The target is an acyl carrier protein: MSAMYEKLVDILGNHFAVDRGTITPEATFEDLKMDSLFLVEFLLVIQSEFDVKLEDDAATLTDTIGHVAHLLEDRTKATAQ

The starting binder is an antibody Fv: VH: QVQLVQSGAEVQKPGASVKVSCKASGYTFTDRLINWVRQATGQGLEWMGWMLPGEGKTGYAQKFQGRVTLTRNTSISTAYMELTSLRSEDTAVYYCATSGELYSPGFNKLAYWGQGTLVTVSS VL: DIQLTQSPSSLSASVGDSVTITCRASQGIYKLLAWYQQRPGKVPEVLIYAASTLQSGVPSRFSGSGSGTDFTLTISSLQPEDVATYYCQKYSLVDSTFGQGTRLEIK

The site is a largely helical surface where the target's nonpolar Phe16, Leu37, Phe38, Val40 and Leu44 lie beside His15 and the acidic Asp35, Glu41 and Glu49. At the start, heavy-chain Trp50 and Phe107 and light-chain Leu93 surround target Leu37, while light-chain Tyr30 and Leu32 meet target His15. Numbering runs sequentially along each chain, rather than following an antibody scheme. All structures and binding effects here, however plausible, are computed and have not been measured.

Is the antibody a worse binder after heavy-chain L102I and light-chain Y30R? Yes, it is predicted to bind far worse. Leu102 in CDR-H3 only grazes target Leu37, whereas Tyr30 in CDR-L1 rests against target Ile11, His15 and Glu49. Losing that aromatic ring may be costly, but the variant has no reliable modelled pose and neither mutation is tested alone. The starting design remains the current lead.

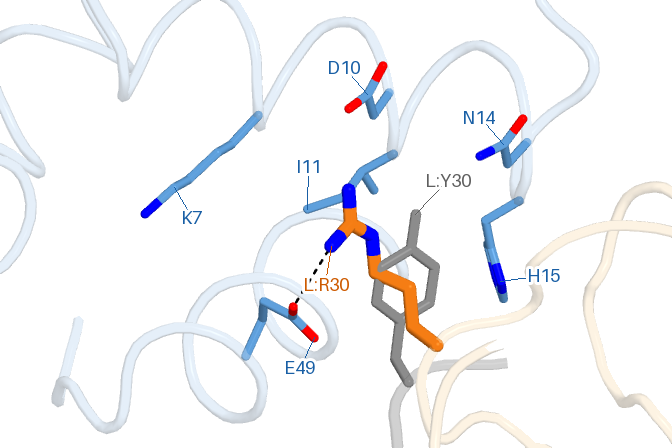
Light-chain Y30R is shown near target Ile11, His15 and Glu49, with the old side chain gray, the new one orange and the target's residues blue. The close-ups each come from a single predicted structure, whose polar contacts are dashed; the discussion ignores those that don't recur across predictions.

If the current lead acquires heavy-chain Y103K and light-chain V94L, which way does binding move? Upward, most likely. In CDR-H3, Lys103 keeps the tyrosine's contact with target Val40 and also reaches Asp56, where a positive charge may be welcome. In CDR-L3, the longer Leu94 adds target Ala17 to the valine's contacts with Phe16 and Phe38. Elsewhere, heavy-chain Leu52 gains target Leu37 and heavy-chain Trp50 loses Phe38. The mutations share the credit, and both are carried forward.

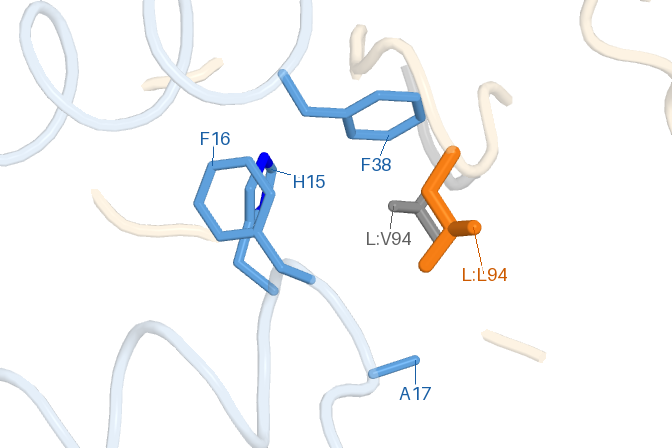
Light-chain V94L is shown with target His15, Phe16, Ala17 and Phe38.

How does a design with heavy-chain K103S and light-chain L93V fare against the current lead? It is predicted to fare worse. The short Ser103 gives up target Val40 and Asp56 and only brushes Leu44. Val93 in CDR-L3 retains the leucine's contacts with target Leu37, Phe38 and Glu41, including a backbone hydrogen bond to Glu41. The contacts point toward the serine, although the smaller valine may contribute.

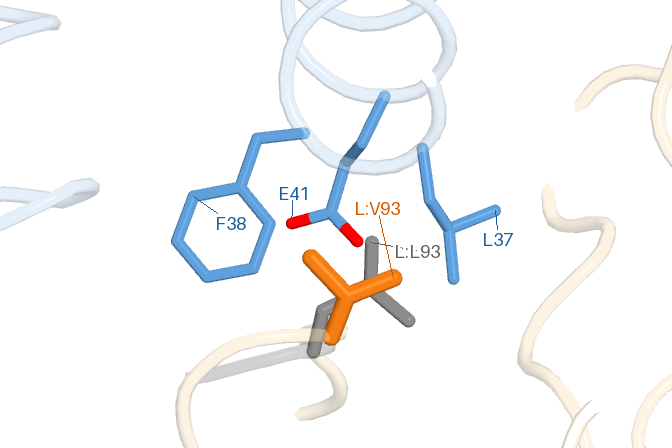
Light-chain L93V is shown with target Leu37, Phe38 and Glu41.

Would the light-chain L93P variant outcompete the current lead? No, it is expected to lose by a wide margin. Leu93 lies against target Leu37 and Phe38 and bonds to Glu41 through its backbone. Proline has no backbone NH to donate and restricts the loop's shape, which may explain why no dependable pose emerges.

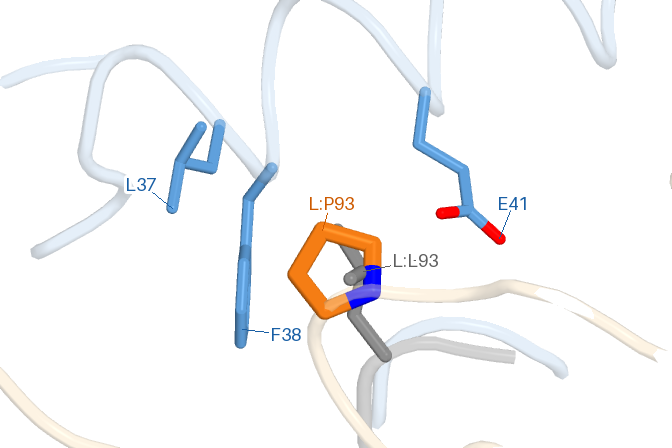
Light-chain L93P is shown with target Leu37, Phe38 and Glu41.

What do heavy-chain K103Y and light-chain L94P do to the strength of the complex? They weaken it in the prediction. Tyr103 touches target Val40 and Asp56, as the lysine does, but carries no charge. Pro94 holds only target Phe38, dropping Phe16 and Ala17, and light-chain Leu32 shifts from target His15 and Val45 to Glu41. Reduced nonpolar coverage is a plausible cause, though the two mutations cannot be separated.

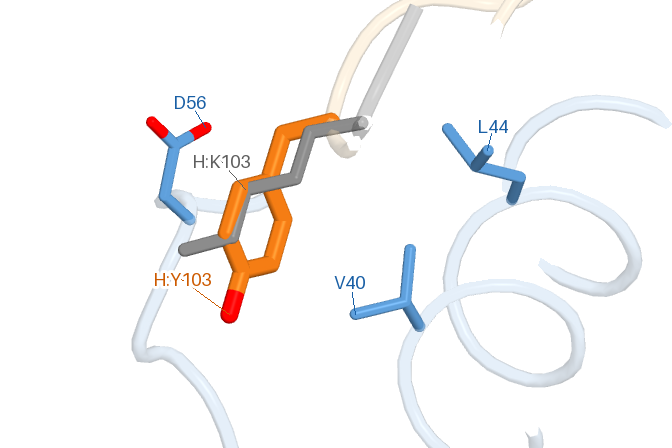
Heavy-chain K103Y is shown with target Val40, Leu44 and Asp56.

What is the likely effect of heavy-chain N108H? Likely no real change in binding. Asn108 in CDR-H3 hydrogen-bonds to target Glu41, and histidine keeps that bond while adding packing. Heavy-chain Leu52 and Phe107 lose their contacts with target Leu37 and Glu41, respectively, perhaps offsetting the addition. The current lead keeps Asn108.

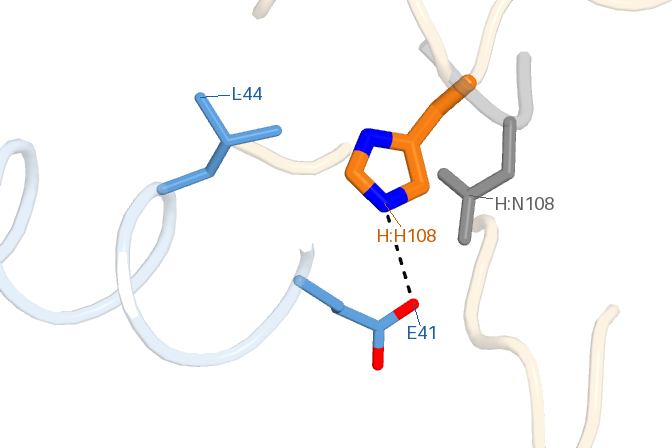
Heavy-chain N108H is shown with target Glu41 and Leu44.

Does heavy-chain K57N make the current lead a worse binder? No, it is predicted to bind about the same. Lys57 in CDR-H2 forms a salt bridge with target Asp35, while asparagine makes only glancing contact with Asp35 and Leu37. The bridge apparently adds little, perhaps because water competes for both charges. The lysine stays.

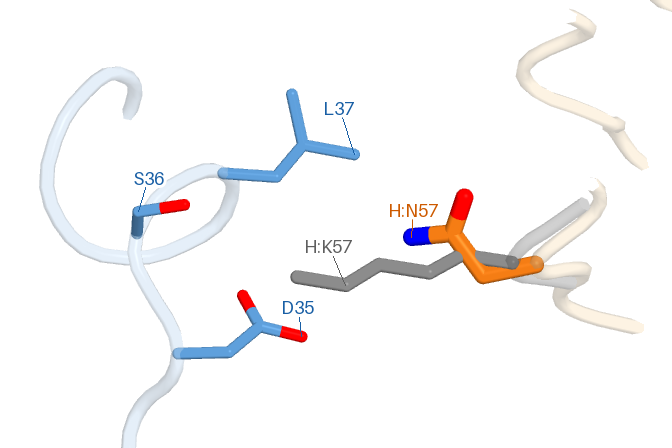
Heavy-chain K57N is shown with target Asp35, Ser36 and Leu37.

Suppose the current lead takes on heavy-chain N108K and light-chain S92L: where does binding go? Sharply downward, most likely. Asn108 bonds to target Glu41, and Ser92 in CDR-L3 lightly touches His15 and Glu41. Lysine might seem a natural partner for glutamate, but two larger side chains could crowd this spot. With no trustworthy pose, that remains a guess.

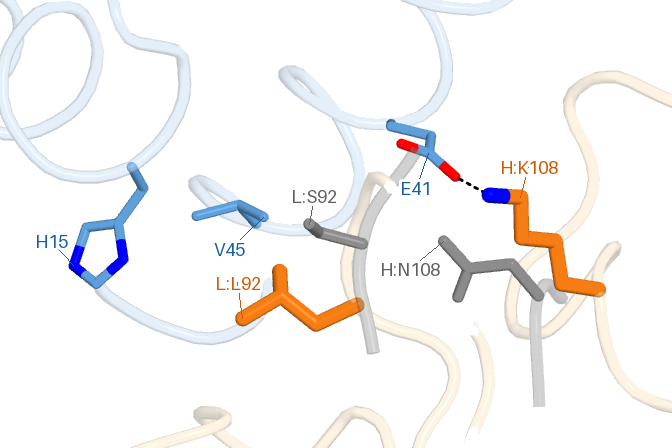
Heavy-chain N108K and light-chain S92L are shown with target His15, Glu41 and Val45.

How does the heavy-chain S104H variant compare with the current lead? It is expected to fare about equally. Both serine and histidine at this CDR-H3 position merely skim target Leu44, so the ring seems to find nothing to grip. The mutation is not kept.

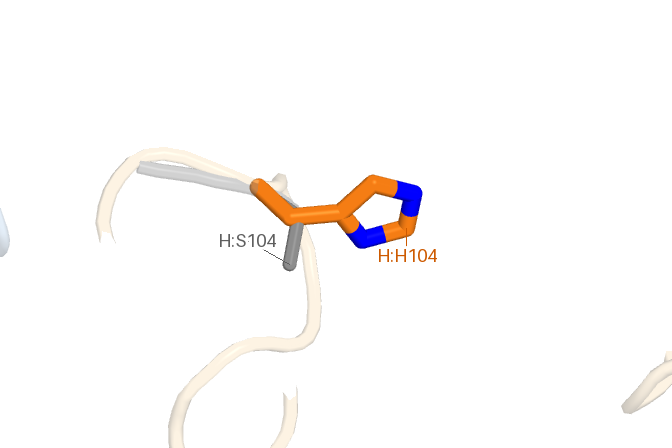
Heavy-chain S104H is shown, with no target residue close enough to be drawn.

Would a design with heavy-chain L52S and light-chain S92D outcompete the current lead? No, it is predicted to lose. Shortening Leu52 in CDR-H2 removes its contact with target Leu37, although heavy-chain Leu33 picks that residue up. Asp92 sits more closely against target His15 than serine does, but brings a negative charge near Glu41. Repulsion, lost packing or both could be responsible.

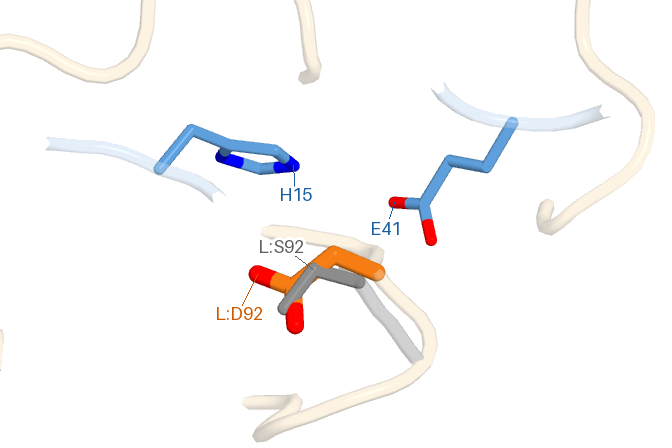
Light-chain S92D is shown with target His15 and Glu41.

What does light-chain L93A do to the strength of the complex? It weakens the modelled complex. Alanine keeps the backbone hydrogen bond to target Glu41 and still touches Leu37 and Phe38, but loses the leucine's packing against Glu41. Several neighboring contacts also shift. Since this is the only mutation, the side chain's bulk appears to matter in addition to the backbone bond.

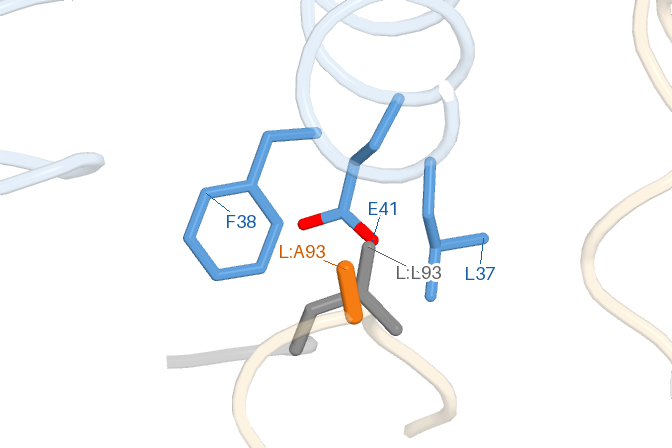
Light-chain L93A is shown with target Leu37, Phe38 and Glu41.

What is the likely effect of heavy-chain L33M with light-chain K31I? Likely a loss in binding. Position 33 in CDR-H1 stays at the fringe of target Leu37 with either side chain. In CDR-L1, Ile31 trades the lysine's backbone hydrogen bond to target Glu49 for contact with Ser48. Removing that bond and a positive charge beside an acidic residue may hurt, though methionine cannot be ruled out.

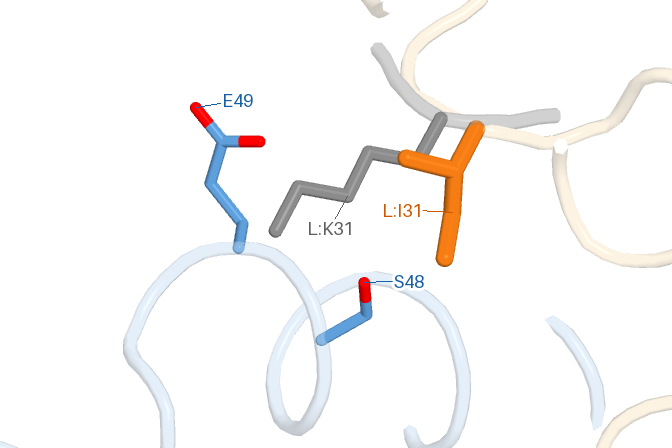
Light-chain K31I is shown with target Ser48 and Glu49.

Is the current lead a worse binder after heavy-chain N108L? No, it is predicted to bind better. Leucine replaces the asparagine's hydrogen bond to target Glu41 with packing against the same residue, while heavy-chain Phe107 loses its own Glu41 contact. Histidine also packs here but brings no gain, suggesting that the position prefers a nonpolar side chain, perhaps one suited to the glutamate's hydrocarbon stem. This design becomes the current lead.

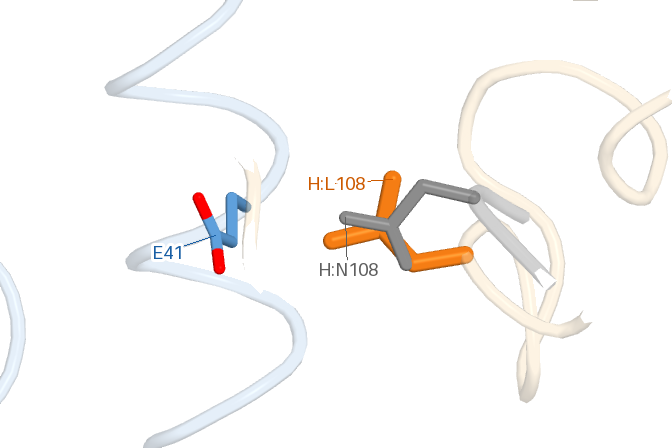
Heavy-chain N108L is shown with target Glu41.

If the current lead acquires heavy-chain G54A and light-chain L32V, which way does binding move? Upward, most likely. Position 54 in CDR-H2 makes no lasting target contact as glycine or alanine. Val32 in CDR-L1 keeps target His15 but gives up Val45. Meanwhile, light-chain Tyr30 gains target Asn14, light-chain Lys31 bonds to the backbone of target Ser48, and light-chain Leu94 picks up target Ala17 again. The smaller valine may let its loop settle, or alanine may steady CDR-H2. Both mutations are carried forward.

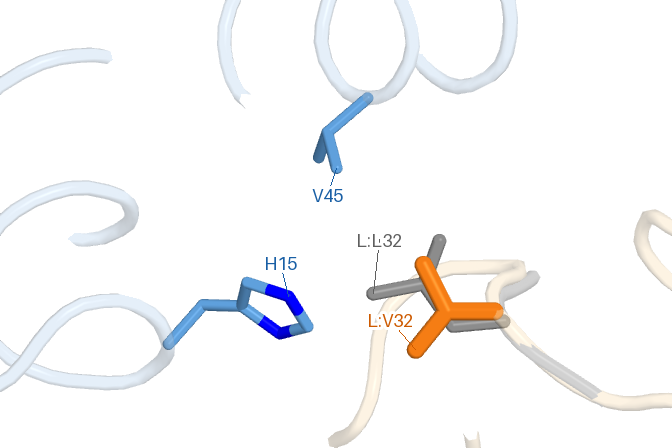
Light-chain L32V is shown with target His15 and Val45.

How does a design with heavy-chain K103S and light-chain L93Y fare against the current lead? It is predicted to fare far worse, with no convincing pose. The mutations replace the lysine that reaches target Val40 and Asp56 and the leucine set among Leu37, Phe38 and Glu41. The same serine costs less when paired with Val93 in an earlier lead, hinting that tyrosine is too bulky here.

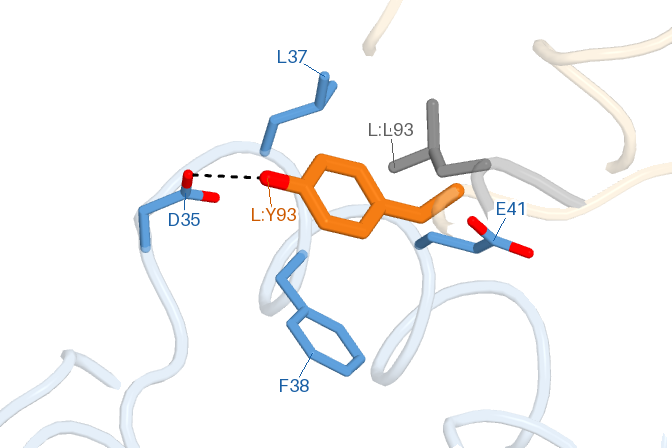
Light-chain L93Y is shown with target Asp35, Leu37, Phe38 and Glu41.

The best design overall carries heavy-chain G54A, Y103K and N108L with light-chain L32V and V94L. Its interface is confidently modelled, and it is predicted to bind far better than the start.

Its sequence is: VH: QVQLVQSGAEVQKPGASVKVSCKASGYTFTDRLINWVRQATGQGLEWMGWMLPAEGKTGYAQKFQGRVTLTRNTSISTAYMELTSLRSEDTAVYYCATSGELKSPGFLKLAYWGQGTLVTVSS VL: DIQLTQSPSSLSASVGDSVTITCRASQGIYKVLAWYQQRPGKVPEVLIYAASTLQSGVPSRFSGSGSGTDFTLTISSLQPEDVATYYCQKYSLLDSTFGQGTRLEIK

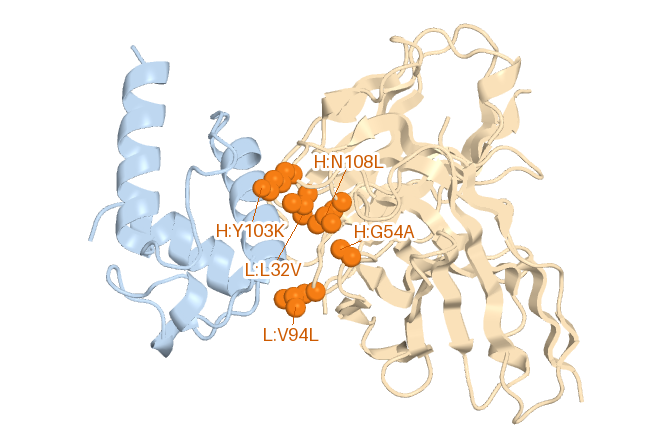
The whole final complex is shown with the target pale blue, the binder pale orange and the side chains that differ from the start as orange spheres.

For this target, the predictions favor close-fitting nonpolar side chains at the center. Light-chain Leu93 covers target Leu37, Phe38 and Glu41 while keeping its backbone hydrogen bond, and heavy-chain Leu108 is preferred to asparagine or histidine beside Glu41. Heavy-chain Trp50 and Phe107 add aromatic packing on target Leu37, though neither is varied.

Paired mutations give more tentative support to leucine at light-chain 94 against target Phe16, Ala17 and Phe38, and to lysine at heavy-chain 103 against target Val40 and Asp56. They also favor light-chain Tyr30, Lys31 and a compact Val32 along the edge formed by target Asn14, His15, Ser48 and Glu49. Heavy-chain 57 and 104 appear tolerant of the changes tried.

The predictions argue against proline or alanine at light-chain 93. Less certainly, they discourage valine or tyrosine there, proline at light-chain 94, serine at heavy-chain 103, and added bulk or negative charge at light-chain 92, next to target Glu41.